The target is a DUF7344 domain-containing protein from Halomarina, possibly a single domain of it: MSEDGHAEATASRLDETFVALADPSRRYLVRHLDRNGPTTLSTLSDHLAAERNETTTVAVTPAQRRTAAIRLHHVHLPKLEAAALVAPLDEDDLVEPTDRLSYVLATLPTDCDTGEFPSPGESAVLD

The starting binder is a nanobody of 122 residues: QVQLQESGGGLVQAGGSLRLSCAKSGRTFEYGRMGWFRQAPGKEREFVAAINYSGSYTNYADSVKGRFTILRDKGMNTAYLQMNSLEPEDTAVYYCAASGLRLYSERSASFWGQGTQVTVSS

Folding the sequences together gives this model.
Amino acid sequence: MSEDGHAEATASRLDETFVALADPSRRYLVRHLDRNGPTTLSTLSDHLAAERNETTTVAVTPAQRRTAAIRLHHVHLPKLEAAALVAPLDEDDLVEPTDRLSYVLATLPTDCDTGEFPSPGESAVLD
Amino acid sequence: QVQLQESGGGLVQAGGSLRLSCAKSGRTFEYGRMGWFRQAPGKEREFVAAINYSGSYTNYADSVKGRFTILRDKGMNTAYLQMNSLEPEDTAVYYCAASGLRLYSERSASFWGQGTQVTVSS
């Protein structure tokens, strides 16, 4: 219950982070959220469907969207939330990335993913 | 515990530029979003700009878009606010803030700096 169990919470959170990042769809979702910020469930579902079916959000079929939405809601978001990569959903169905999401993404090897990570705001980061 | 220290404020003529700095100490990644708010005399504190931990996502108040740029150090501990084309209406105390979630209002911040005065004269 205590929020001051930082070392203990960090170790537990690391395990959950490994679980969250073991799946290509969740790695895609993390990249999307880092680049775009808070995103609705509906918009995330469209993008996940497009990615999974190698198409564009305009070309996604209703069946593909529904499948992605079910997986997003029942599988992916619970695991992302458990890893503290996204805030718990509230009444707006807005998926909000946490600061931990940005931190974790910065440590991921870009050569392990199929997509390119956006350059971390190179105009916004001074060396 | 996180502490924030602002610097770089001062007096500048309209049309001029200033760069504010905010150094963060403490739990760097946990409250990795940093941002700036400002408070003019007699007004409520308002959002100016925010940047996520990695610097890949920034957000700005409409009143400063195109004139202000939020930046951060590669070391992740320092954020900057580059303020160009300053106007007298930008006169305010500027506060650095940190949060684990999106900064968009005074209530979304977890930690605050002491503030630094920016005065823009005609």

The site comprises the target's helical residues Asp34 to Asn36, Asp99, Arg100, Ser102 and Tyr103, with loop residues including Gly37, Pro38, Glu96 to Thr98 and the tail from Glu122 to Leu126. At the outset, the binder's CDR1 lies against Asp99 and Tyr103, CDR2 reaches Asp34 to Pro38 and Ser102, CDR3 meets Pro38, Glu96 and Asp99, and the framework pairs with the tail. Both chains are numbered sequentially, not by an antibody scheme, and every change is to the binder. All structures and changes in binding are predicted, not measured.

Against the target, the p.Thr58Asn + p.Leu101Phe + p.Arg102Lys variant is predicted to perform far worse than the starting design. In CDR3, Leu101 originally rests on the target's Ala87, Glu96 and Thr98, and Arg102 on its Pro38 and Glu96, while Thr58 in CDR2 only grazes its Ala124. The variant has no reliable pose, so the cause is unclear, and the start remains the working design.

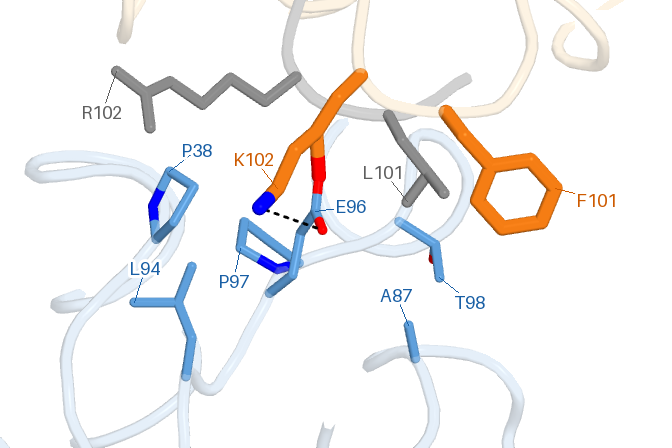
The site of p.Leu101Phe + p.Arg102Lys near the target's Pro38, Ala87, Glu96 and Thr98, with old side chains gray, new ones orange and target residues blue. Each close-up shows one of several predicted models, with close polar atoms joined by dashes; the text goes by what most predictions agree on, which may be fewer bonds.

Per the model, p.Gly100Asp + p.Arg102Asn probably impairs recognition severely. Gly100 in CDR3 normally makes a backbone-to-backbone hydrogen bond with the target's Asp99, but no credible complex emerges here. A new carboxylate may crowd or repel that aspartate, although the shorter side chain at 102 could also contribute.

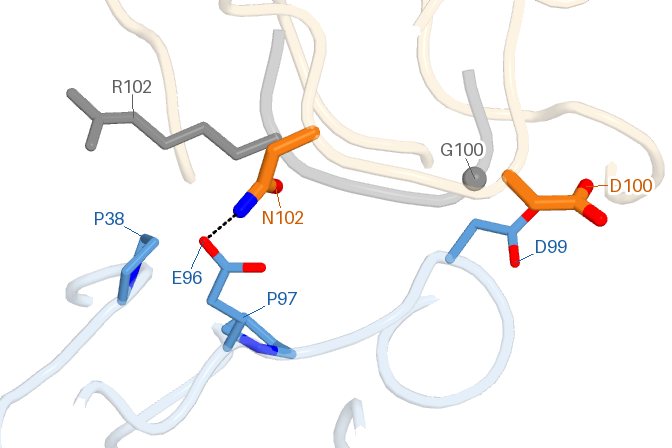
The changes p.Gly100Asp + p.Arg102Asn beside the target's Pro38, Glu96 and Asp99.

The pair p.Arg33His + p.Arg102Trp is expected to strengthen the complex. In CDR1, Arg33 hydrogen-bonds to the backbone of the target's Pro97, whereas His33 bonds to the backbone of Asp99 and packs against that residue. Trp102 gives up arginine's packing on the target's Glu96 but keeps its backbone bond there and its contact with Pro38. Aromatic rings stack well on proline, which may help, though neither change is tested alone. Both enter the working design.

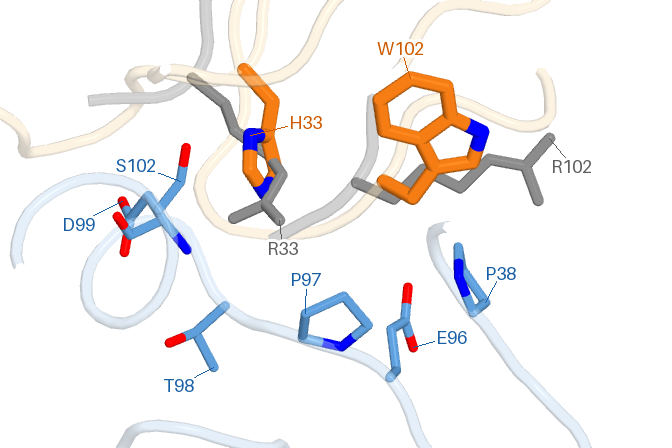
The changes p.Arg33His + p.Arg102Trp with the target's Pro38, Glu96, Pro97 and Asp99.

The p.Phe29Leu + p.Gly32Arg + p.Gly100Tyr variant performs far worse in prediction than the working design, and its placement is uncertain. In CDR1, Phe29 had covered the target's Asp99, Arg100 and Tyr103. Both glycines lie beside Asp99, where large side chains could obstruct the close approach of the binder's backbone.

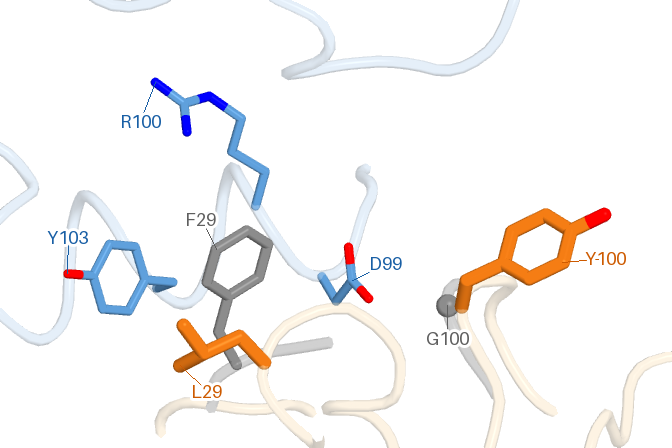
The changes p.Phe29Leu + p.Gly100Tyr, overlaid on the earlier pose, near the target's Asp99, Arg100 and Tyr103.

According to the model, p.Phe29Leu + p.Glu30Asp probably impairs recognition. The first change removes the ring from the target's Tyr103, and the second shortens an acidic side chain at the edge of its Asp99. Without a dependable pose, their effects cannot be separated.

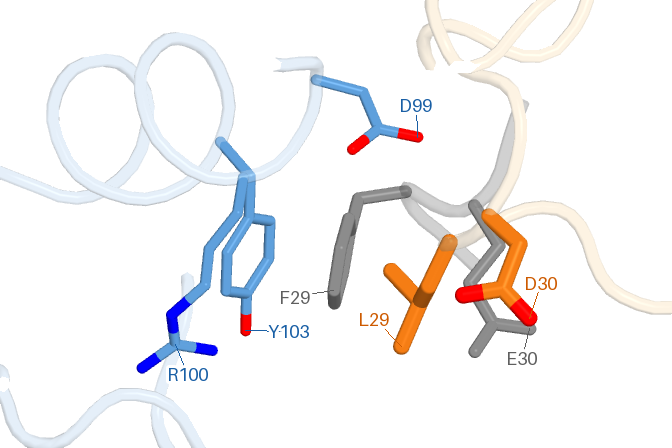
The changes p.Phe29Leu + p.Glu30Asp, superposed on the earlier pose, with the target's Asp99, Arg100 and Tyr103.

The combination p.Phe29Leu + p.Tyr31Ala + p.Tyr104Arg is expected to strengthen the complex. Leu29 still packs on the target's Arg100 and Tyr103, so leucine is acceptable in this setting. Ala31 retains the backbone hydrogen bond to the target's Asp99, Glu30 adds another, and neighbouring Thr28 now meets Tyr103. In CDR3, Arg104 replaces tyrosine's packing on the target's Pro38 and Glu96 with a salt bridge to Glu96, a plausible source of the gain. All three changes are carried forward.

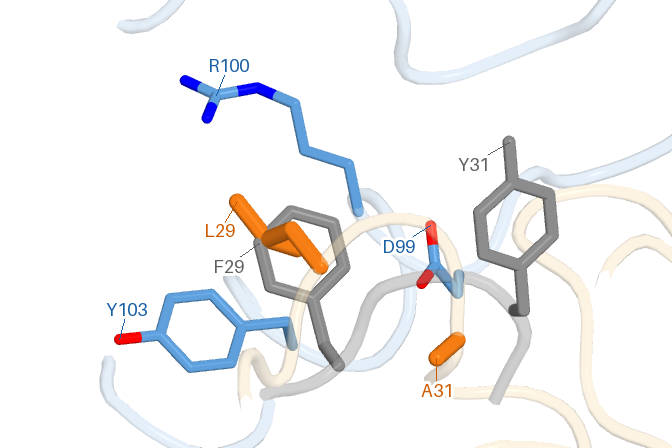
The changes p.Phe29Leu + p.Tyr31Ala near the target's Asp99, Arg100 and Tyr103.

Against the target, the p.Thr28His + p.Gly55Val variant is predicted to fall short of the working design. Both His28 and Leu29 lose their packing on the target's Tyr103. In CDR2, Val55 touches the target's Pro120, Ala124 and Val125 but lacks glycine's backbone bond to Ala124. The added packing, and a new salt bridge from binder Lys74 to target Asp127, apparently do not compensate.

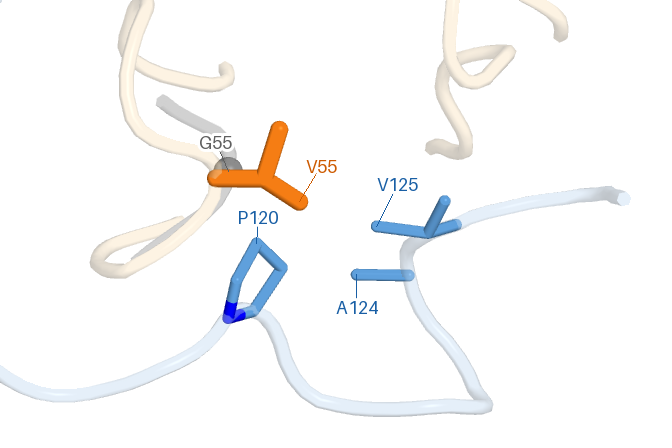
The change p.Gly55Val with the target's Pro120, Ala124 and Val125.

Per the model, p.His33Arg + p.Tyr53Trp + p.Gly100Asp probably harms recognition greatly, leaving no trustworthy pose. It undoes the histidine at the target's Asp99 and enlarges the CDR2 ring that lies on its Ser102, Tyr103 and Ala106. Aspartate again faces Asp99 from position 100, a repeated suspect but not an isolated cause.

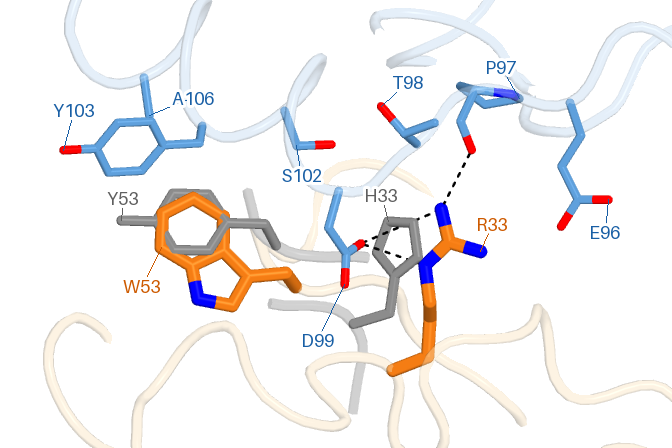
The changes p.His33Arg + p.Tyr53Trp near the target's Pro97, Asp99, Ser102 and Tyr103.

The set p.Gly32Asn + p.Tyr53Ser + p.Gly100Ala is expected to weaken the complex sharply, and the binder cannot be placed with confidence. Serine cannot cover the helix as Tyr53 does. Both glycines had bonded to the target's Asp99 through their backbones, and even modest side chains may disturb that geometry.

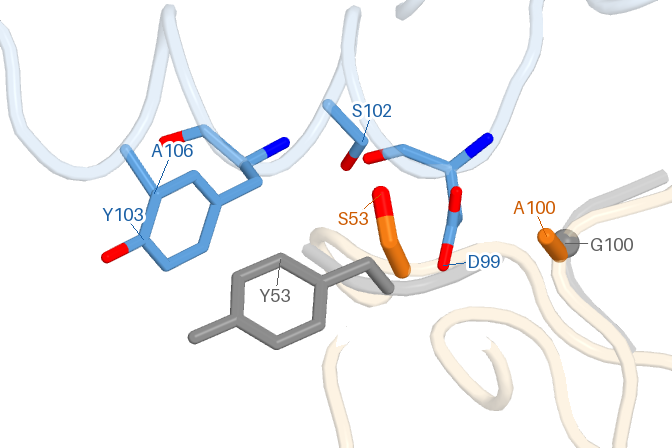
The changes p.Tyr53Ser + p.Gly100Ala, laid over the earlier pose, with the target's Asp99, Ser102, Tyr103 and Ala106.

The p.Ser54Tyr variant is predicted to perform on par with the working design. This CDR2 position trades hydrogen bonds to the target's Asp34 and Ser102 for packing on Ser102 and Ala106, while some contacts elsewhere lapse, including the backbone bond from binder Lys74 to target Leu126. Gains and losses seem to cancel, and serine stays.

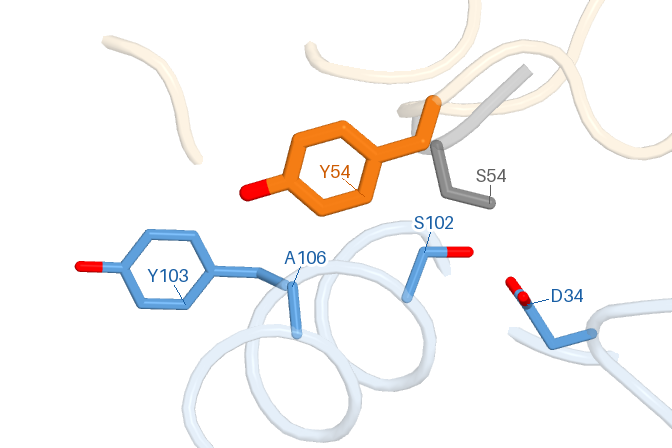
The change p.Ser54Tyr beside the target's Asp34, Ser102 and Ala106.

In the model, p.Gly55Ser + p.Tyr57Trp + p.Trp102Tyr probably impairs recognition severely. Ser55 loses the backbone bond to the target's Ala124, and Trp57 in CDR2 leaves Gly37 and Pro38 to lie on Arg35 and Asn36. Tyr102 keeps Pro38, adds Gly37 and Pro97, and bonds to the backbone of Asp34, yet CDR1 sheds contacts with the target's Asp99, Arg100 and Tyr103. A richer fit at one position need not improve the whole.

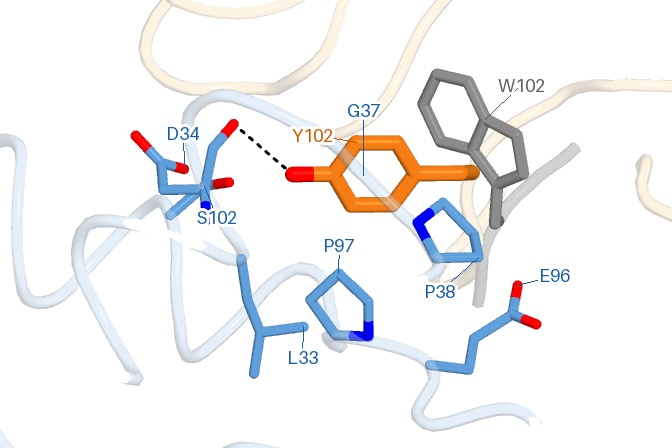
The change p.Trp102Tyr with the target's Asp34, Gly37, Pro38 and Pro97.

The set p.Leu29Tyr + p.Asn52Ser + p.Tyr57His is expected to weaken the complex greatly, and no convincing pose results. In CDR2, serine may be too short to reproduce the bonds from Asn52 to the target's Asp34, and histidine offers less surface to its Asn36, Gly37 and Pro38. The bulkier ring at 29 could also be responsible.

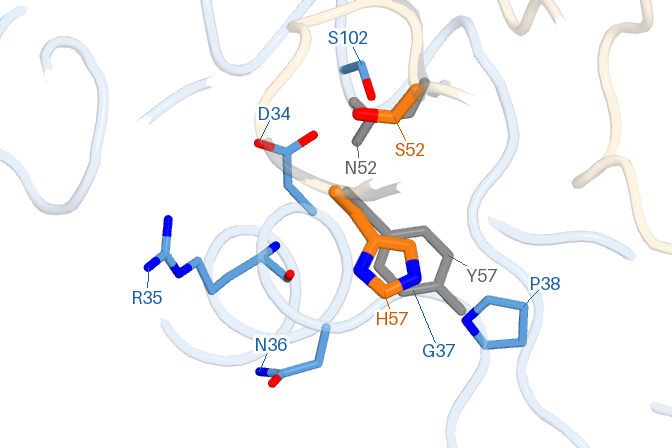
The changes p.Asn52Ser + p.Tyr57His near the target's Asp34, Asn36, Gly37 and Pro38.

Against the target, the p.Gly32Tyr + p.Ser54Leu + p.Ser56Asn variant is computed to perform far worse than the working design, with its position unresolved. Both serines had hydrogen-bonded to the target's Asp34. Since position 54 tolerates tyrosine, suspicion falls more on the loss of Ser56 or on crowding between Tyr32 and the target's Asp99.

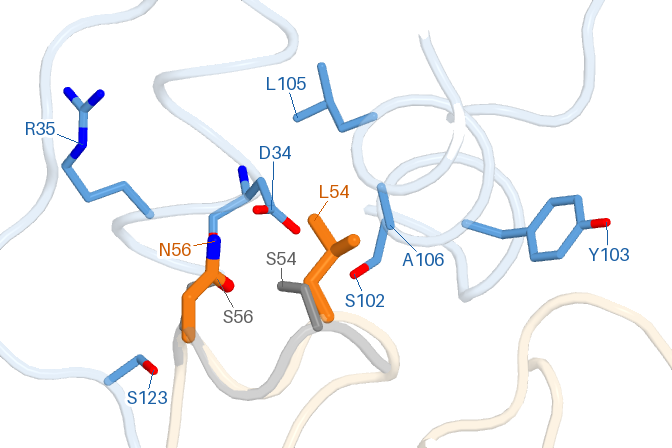
The changes p.Ser54Leu + p.Ser56Asn, overlaid on the earlier pose, with the target's Asp34, Arg35 and Ser102.

Per the model, p.Thr58Ala probably enhances recognition. Threonine only brushes the target's Ala124 and alanine makes no persistent contact, so the contacts do not explain the gain. An indirect effect on the shape of CDR2 is possible. Ala58 joins the working design.

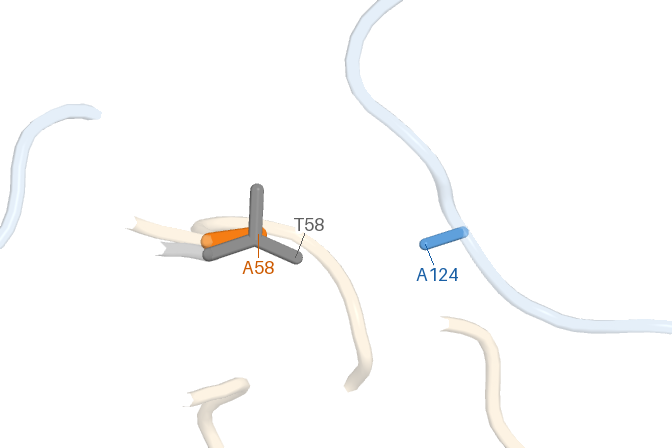
The change p.Thr58Ala near the target's Ala124.

The change p.Arg104Asp is expected to weaken the complex markedly. The salt bridge to the target's Glu96 disappears, Asp104 finds no lasting partner, and Thr28 loses the target's Tyr103. This single change suggests that charge matters here, since it brings an acid toward the target's Asp90 and Glu96. Arginine is retained.

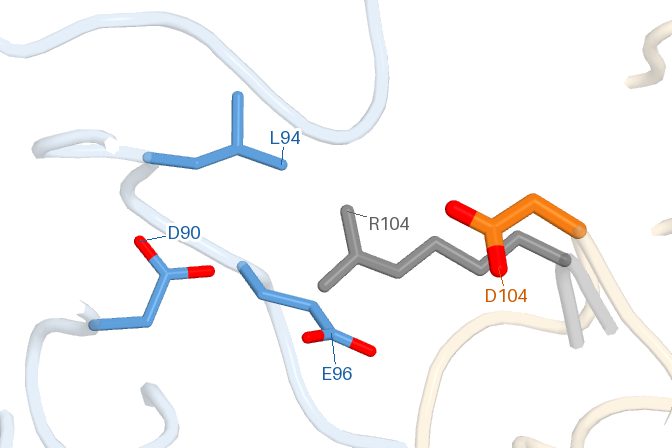
The change p.Arg104Asp with the target's Asp90, Leu94 and Glu96.

The p.Leu29Val + p.Gly55Arg + p.Leu101Pro variant is predicted to perform far worse than the working design, and the binder shifts on the target. Val29 no longer reaches the target's Arg100 and Tyr103, Arg55 loses the bond to Ala124, and Pro101 forfeits leucine's light contact with Ala87 and Thr98. Proline may also constrain the backbone beside Gly100.

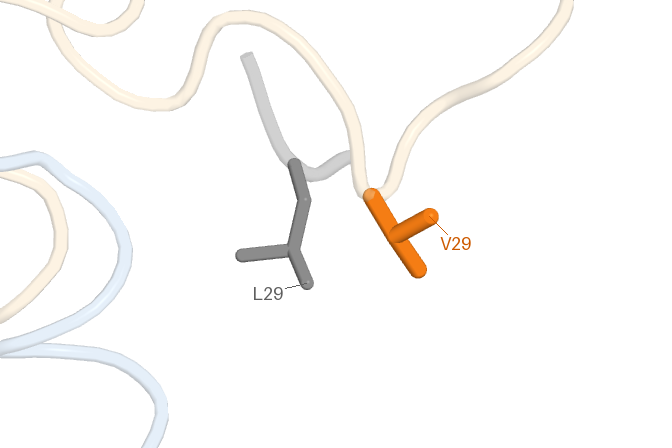
The change p.Leu29Val, with the old binder laid onto the new pose and no target residue near enough to draw.

The best design overall carries p.Phe29Leu + p.Tyr31Ala + p.Arg33His + p.Thr58Ala + p.Arg102Trp + p.Tyr104Arg. It is predicted to bind far better than the start, with moderate confidence in the modelled interface.

Its sequence is: QVQLQESGGGLVQAGGSLRLSCAKSGRTLEAGHMGWFRQAPGKEREFVAAINYSGSYANYADSVKGRFTILRDKGMNTAYLQMNSLEPEDTAVYYCAASGLWLRSERSASFWGQGTQVTVSS

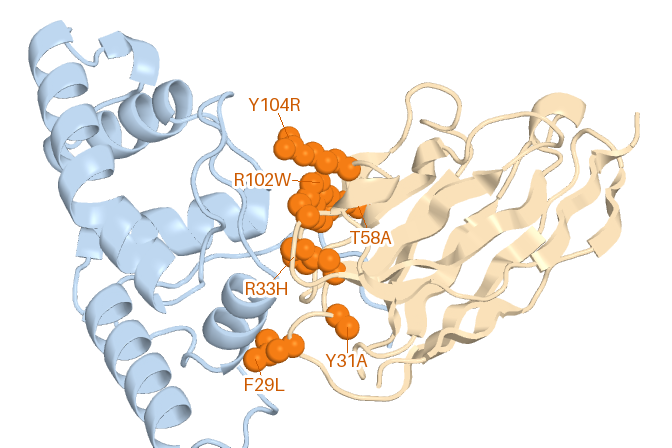
The whole final complex, with the target pale blue, the binder pale orange and side chains that differ from the start as orange spheres.

The predictions favor a binder that brings its backbone close to the target's Asp99, through positions 30 to 32 and 100, with His33 alongside. They favor a sizeable hydrophobic residue at 29 and Tyr53 against the helix bearing Tyr103, the compact hydrogen-bond donors Asn52 and Ser56 at Asp34, and the rings of Tyr57 and Trp102 on Pro38. Arg104 supplies a positive charge for the target's Glu96. The target's tail pairs with the backbones of Gly55, Arg72 and Lys74 and packs against Leu71 and Tyr80, although these framework residues are never varied. Position 54 accepts serine or tyrosine, and alanine is preferred to threonine at 58. The clearest thing to avoid is an acid at 104. Every design that replaces Gly32, Gly55 or Gly100 also fares worse in prediction, but always alongside other changes, so keeping these glycines is a prudent inference.